Nanobody substitutions against an Amycolatopsis SnoaL-like domain protein

Target, a SnoaL-like domain protein from an unclassified Amycolatopsis: METVAEQFNARINAHDLTGLGRLMSDDHRFVDTGGNVVAGKRACLAAWSEFFVAFPEYRNVVDSVTTEGSRISITGHSICPGHPALEGPARWTAVISADELVAEWHVQQG

Starting nanobody: DVQLVESGGGLVQPGGSLRLSCAASGDDFVPLVVGWYRQAPGKQRELVATIRLMFPPEYADSVKGRFTISRDNAKNTVYLQMNSLRPEDTAVYYCNAKRYVSRYYTEDYWGQGTLVTVSS

The site spans helices, strands and loops of the target. Initially, the binder's CDR1 lies along the helix carrying target R42, A47, E50 and F51, while CDR3 meets that helix's end and the following loop, out to E57. CDR2 reaches target F30, N36 and V38 on the strands, as well as F51, A85 and L86. Binder framework residue N73 hydrogen-bonds to the backbone of target A39.

All structures and binding outcomes here are computed, and none has experimental support. Each trial is compared with the working design, the best design up to that point.

Trial 1. R103->P replaces a CDR3 arginine that forms a salt bridge with target E57, rests against target P56 and shares a backbone hydrogen bond with target V53. The substitution appears to impair predicted binding severely. The variant cannot be placed reliably on the target. Proline has neither a charge nor a backbone NH and restricts the loop's shape, any of which could contribute.

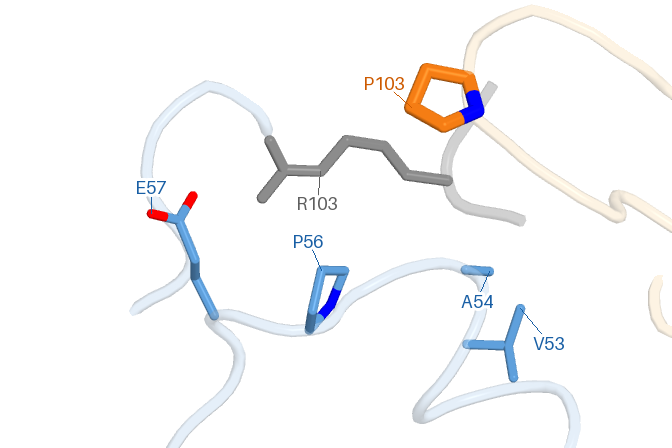
R103->P overlaid on the earlier pose, with the old side chain gray, the new one orange and target V53, A54, P56 and E57 blue. Only one of the repeated predictions is pictured each time, with dashes for its possible hydrogen bonds; the discussion ignores those that don't recur across predictions.

Trial 2. M54->H changes a CDR2 methionine whose side chain meets target F30 and F51 and whose backbone hydrogen-bonds to target D32 and T33. By prediction, this may render the binder far less potent than the working design. No dependable binding geometry emerges. A rigid, polar ring probably fits these aromatics less well than flexible, nonpolar methionine.

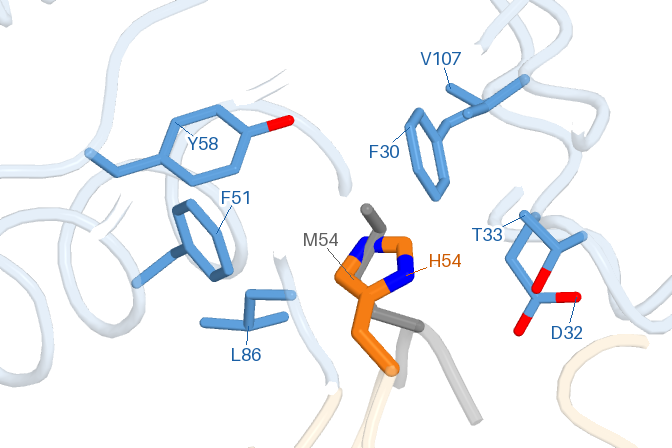
M54->H among target F30, D32, T33, F51 and Y58.

Trial 3. M54->N puts a short amide in place of the same methionine beside target F30 and F51. As far as modelled binding goes, it is strongly detrimental. The structure of the complex is uncertain, but asparagine is plausibly too short and polar for this hydrophobic patch.

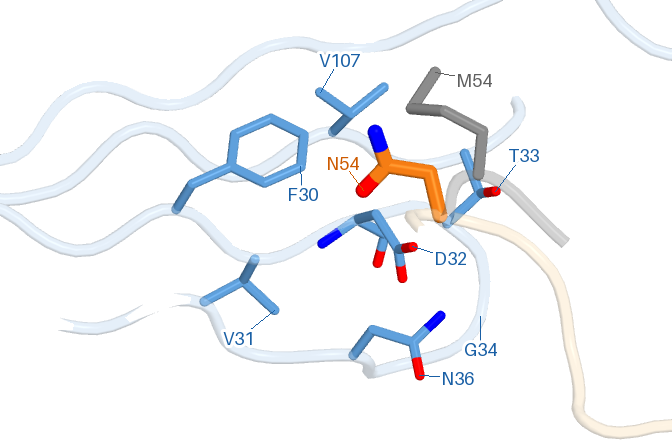
M54->N overlaid on the earlier pose, near target F30, D32, T33 and N36.

Trial 4. Y100->M alters a CDR3 tyrosine that lies against target A54 and hydrogen-bonds through its backbone to target E50. The variant is predicted to be a much worse binder than the working design. Its placement is unresolved. The aromatic ring may provide a shape or loop support that a flexible chain cannot.

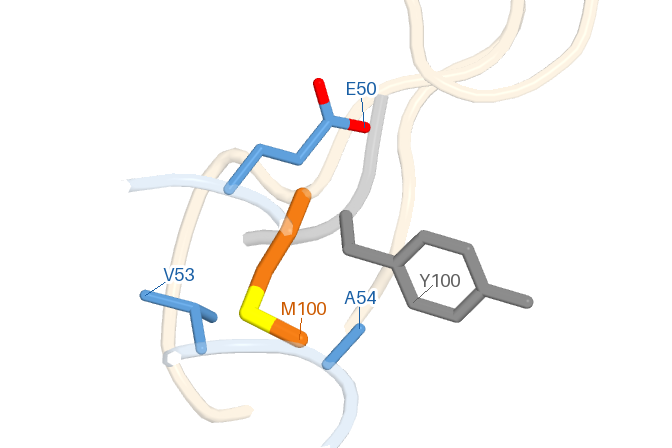
Y100->M overlaid on the earlier pose, with target E50, V53 and A54.

Trial 5. P57->K replaces a CDR2 proline that has no consistent contact with the target. It appears to improve predicted binding and enters the working design. The lysine only grazes target N36, which hardly explains the gain. Removing proline may let CDR2 settle differently.

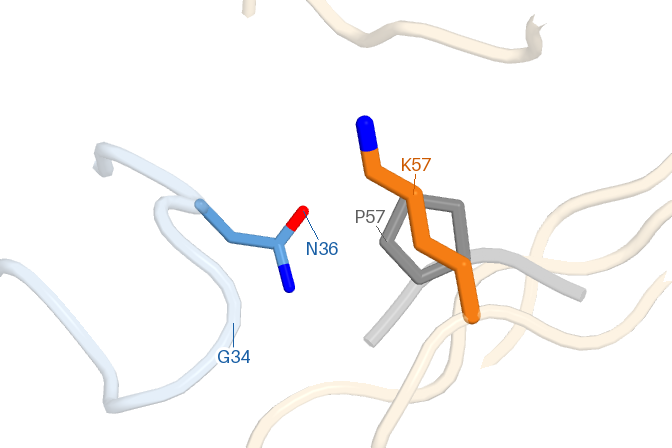
P57->K beside target G34 and N36.

Trial 6. L53->I moves the branch point of a CDR2 side chain that, in the current model, touches target F30. The binder is expected to be about as potent as the working design, and leucine stays. Isoleucine meets target N36 instead, while the backbone of binder R52 gains a hydrogen bond to N36 and binder M54 reaches target Y58. The gains and the loss may roughly cancel.

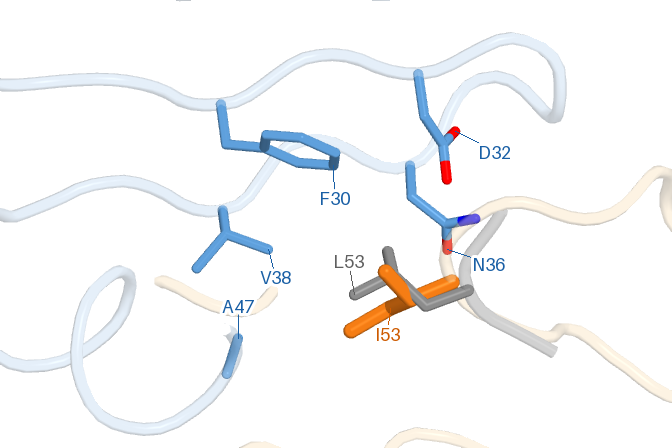
L53->I with target F30, N36, V38 and A47.

Trial 7. R99->L exchanges the CDR3 arginine that leans on target E50 for a nonpolar residue. For predicted binding, this is highly detrimental. The model offers no trustworthy arrangement of the pair. A long, positive side chain probably suits the acidic E50 better, although no salt bridge is modelled between them.

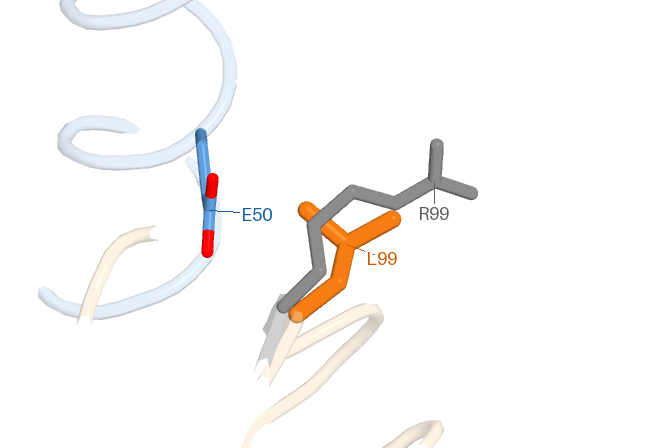
R99->L overlaid on the earlier pose, next to target E50.

Trial 8. L53->F introduces an aromatic ring where the CDR2 leucine touches target F30. The variant is computed to be a better binder and becomes the working design. Phenylalanine keeps that contact and adds target V38, A47, W48 and F51. Binder I51 also regains target N36, and binder M54 reaches target W48 and Y58. The larger ring likely fills hydrophobic space between strands and helix that leucine and isoleucine leave open.

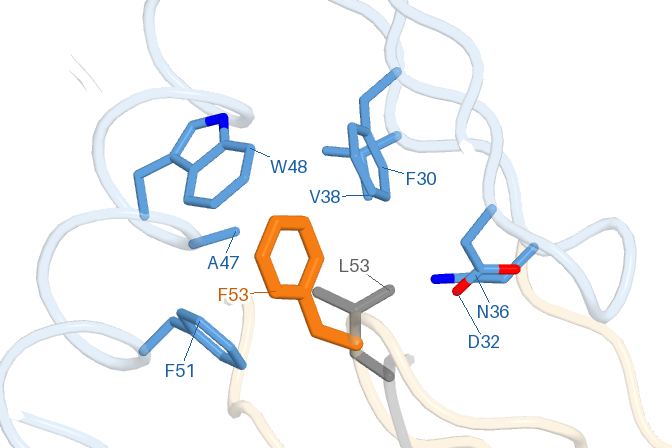
L53->F among target F30, V38, A47, W48 and F51.

Trial 9. D28->E lengthens the CDR1 acid that lies against target R42 and forms a salt bridge with it. This appears to have essentially no effect on predicted binding, so aspartate remains. Glutamate gives up R42 and touches target A43. The salt bridge may contribute little, or the new contact may compensate.

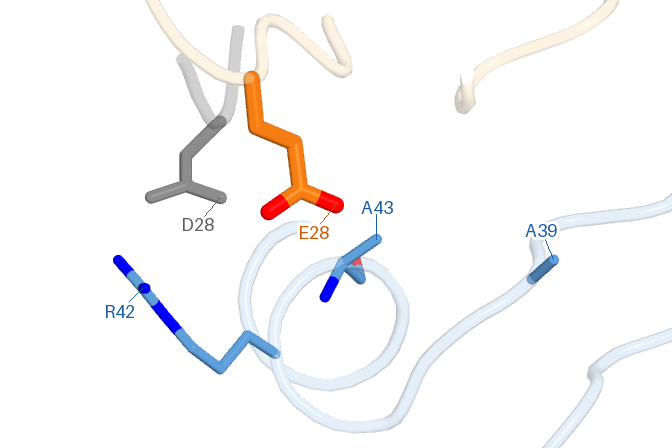
D28->E near target A39, R42 and A43.

Trial 10. R103->H replaces the CDR3 arginine that rests on target P56 and pairs with target E57. The prediction suggests a less potent binder than the working design. Histidine stays against P56 and hydrogen-bonds to the backbone of target V53 and A54, but the salt bridge is gone. Those bonds seem to make up only part of the loss.

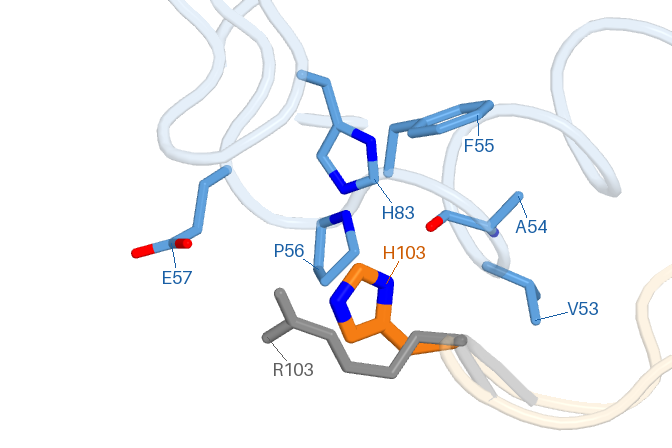
R103->H with target V53, A54, P56 and E57.

Trial 11. R99->I places a branched hydrocarbon where the CDR3 arginine meets target E50. In terms of computed binding, it is very detrimental. As with leucine, no reliable complex emerges, which suggests that arginine's reach or charge matters here.

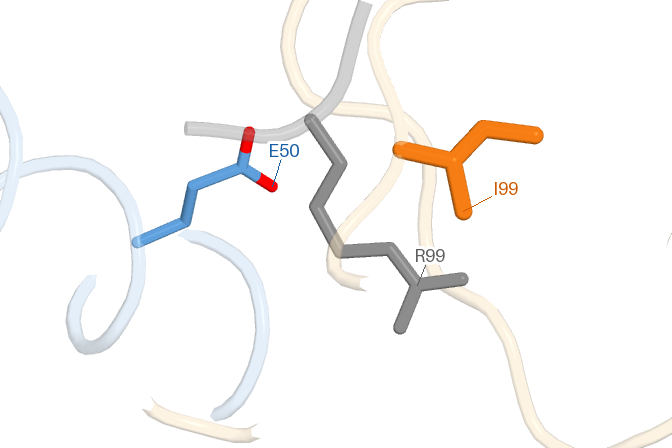
R99->I overlaid on the earlier pose, beside target E50.

Trial 12. F55->R changes the binder's CDR2 phenylalanine, currently in contact with target F55, A85 and L86. The variant is predicted to bind better than the working design and is carried forward. Arginine touches the same residues, while binder F53 loses target V38, so the contacts do not explain the gain. Possibly arginine's hydrocarbon stem covers the patch while its charged tip stays in water.

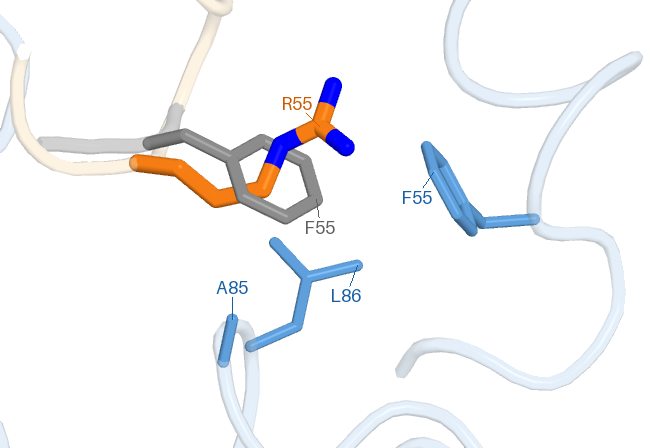
Binder F55->R against target F55, A85 and L86.

Trial 13. R103->L removes the charge from the CDR3 residue that pairs with target E57, lies on target P56 and bonds backbone to backbone with target V53. It appears to weaken modelled binding greatly. Leucine retains only the P56 contact. Together with proline and histidine, this suggests that the position depends on polar interactions.

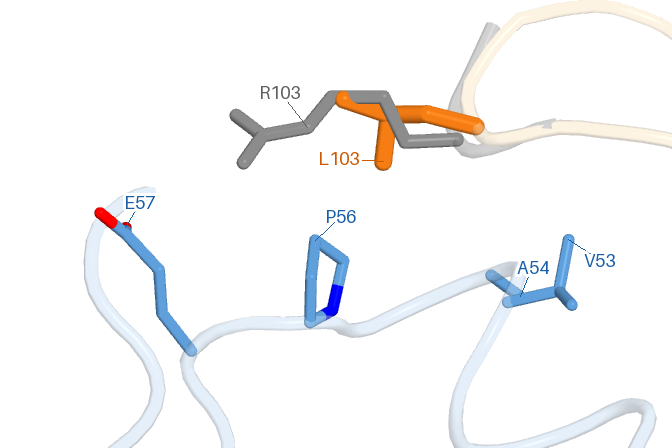
R103->L near target V53, A54, P56 and E57.

Trial 14. Y100->N shrinks the CDR3 tyrosine that now touches target E50 and A54, with a backbone hydrogen bond to E50. This may leave the binder far less potent than the working design, according to the prediction. Asparagine preserves these contacts, but binder M54 loses target Y58 and V107. Since methionine also fares poorly at position 100, the ring may help seat the binder as a whole.

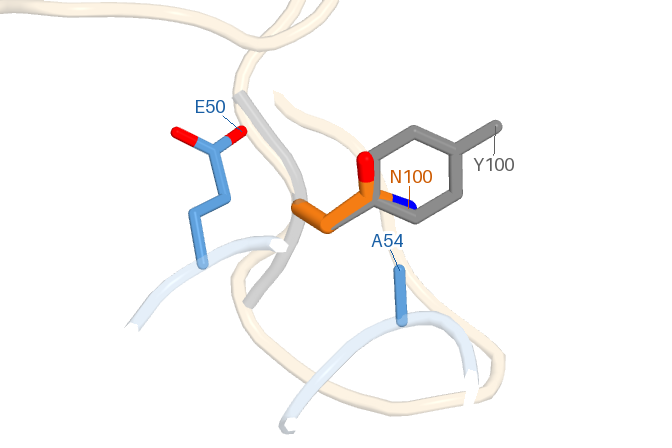
Y100->N beside target E50 and A54.

Trial 15. F53->I puts a smaller, branched side chain where the CDR2 ring nestles among target F30, A47, W48 and F51. As far as predicted binding goes, the substitution is severely detrimental. The variant's position on the target is uncertain. Isoleucine roughly matches leucine in trial 6, so the drop probably reflects losing the fuller packing of phenylalanine.

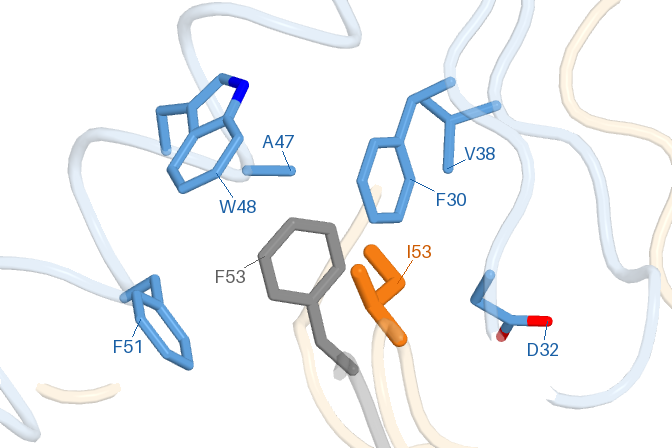
F53->I among target F30, A47, W48 and F51.

Trial 16. R55->Y returns an aromatic to the CDR2 position touching target F55, A85 and L86. The variant is modelled as a worse binder than the working design. Tyrosine keeps A85 and L86 but loses target F55. Binder K57 gains contact with target G34, including a hydrogen bond to its backbone, and binder D28 no longer lies against target R42. Arginine outperforms both rings tried here, perhaps through flexibility or charge.

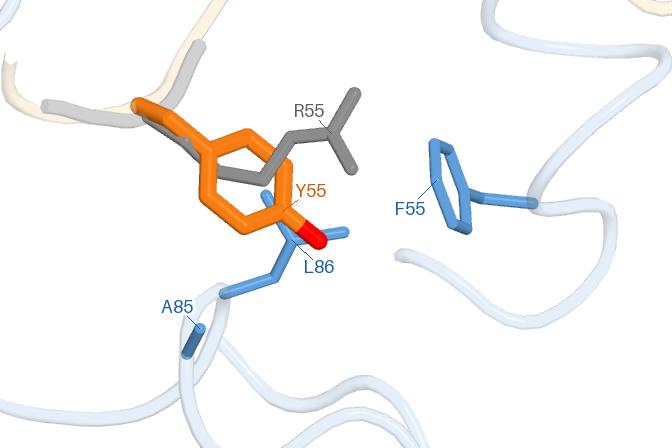
R55->Y with target F55, A85 and L86.

Trial 17. M54->Q replaces the CDR2 methionine now surrounded by target F30, W48, F51, Y58 and V107, its backbone bonded to target D32. It appears to impair computed binding. Glutamine keeps F30, W48 and F51 but loses the rest, and binder R55 parts from target F55. Its methionine-like length may limit the damage, while its amide likely suits the nonpolar pocket poorly.

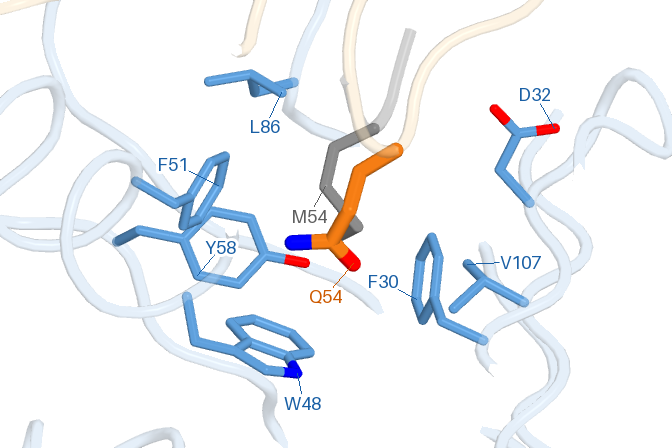
M54->Q among target F30, W48, F51, Y58 and V107.

Trial 18. M54->G removes the side chain that sits among those same target aromatics and V107. The resulting binder is expected to be much less potent than the working design. Glycine makes only backbone hydrogen bonds, to target D32 and T33. Binder R55 loses target F55 and A85, and binder V30 trades target V38 for A46. Backbone bonding apparently cannot make up for an unfilled pocket.

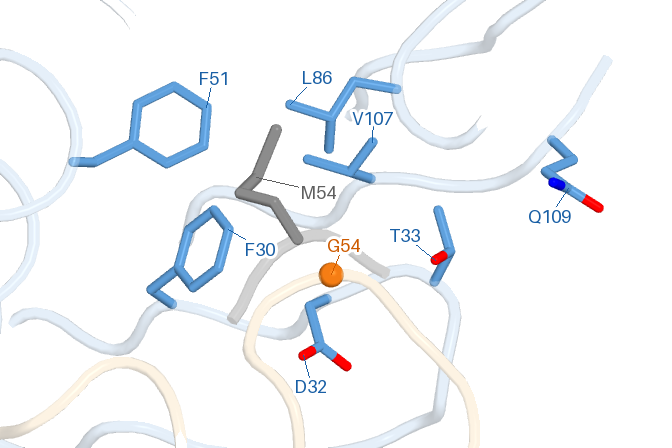
M54->G with target F30, D32, T33, F51 and V107.

Trial 19. P56->L changes a binder CDR2 proline that only brushes target T33 and G34. For modelled binding, it is strongly detrimental. No well-defined complex is obtained, and such light contact does not account for the loss. This proline may hold the loop in a shape that presents binder residues 53 to 55.

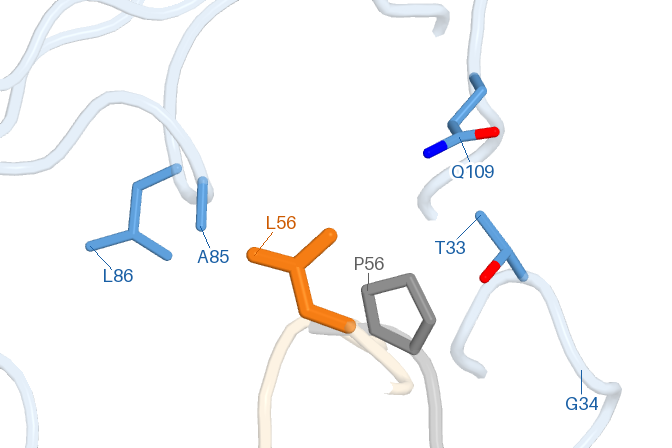
Binder P56->L near target T33, G34, A85 and L86.

The best design overall carries P57->K, L53->F and F55->R, all in CDR2. It is predicted to bind far better than the starting nanobody, and its interface is modelled with confidence.

Final nanobody: DVQLVESGGGLVQPGGSLRLSCAASGDDFVPLVVGWYRQAPGKQRELVATIRFMRPKEYADSVKGRFTISRDNAKNTVYLQMNSLRPEDTAVYYCNAKRYVSRYYTEDYWGQGTLVTVSS

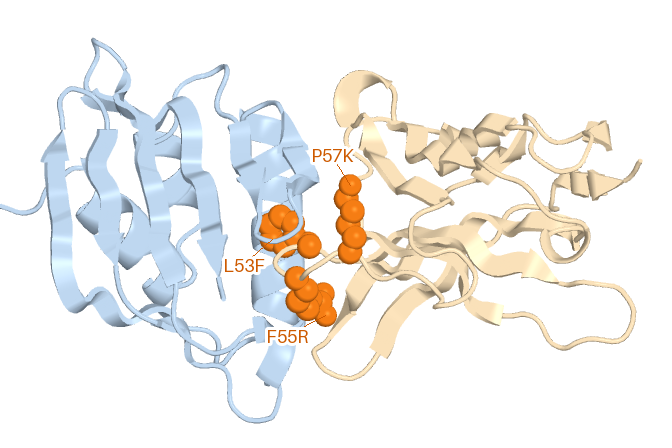
The final complex, with the target pale blue, the binder pale orange and the side chains that differ from the start as orange spheres.

The predictions favor a binder whose CDR2 fills the hydrophobic surface around target F30, W48 and F51, with an aromatic ring at binder position 53 and long, nonpolar methionine at 54. They prefer arginine to phenylalanine or tyrosine at 55, proline to leucine at 56, and lysine to proline at 57. In CDR3, they favor R99 beside target E50, the ring of Y100 against target A54, and R103 paired with target E57. Binder position 28 accepts either acid. The changes they disfavor are small or polar residues at 54, replacing the rings at 53 and 100 with nonaromatic side chains, and giving up the arginines at 99 and 103, especially for nonpolar residues.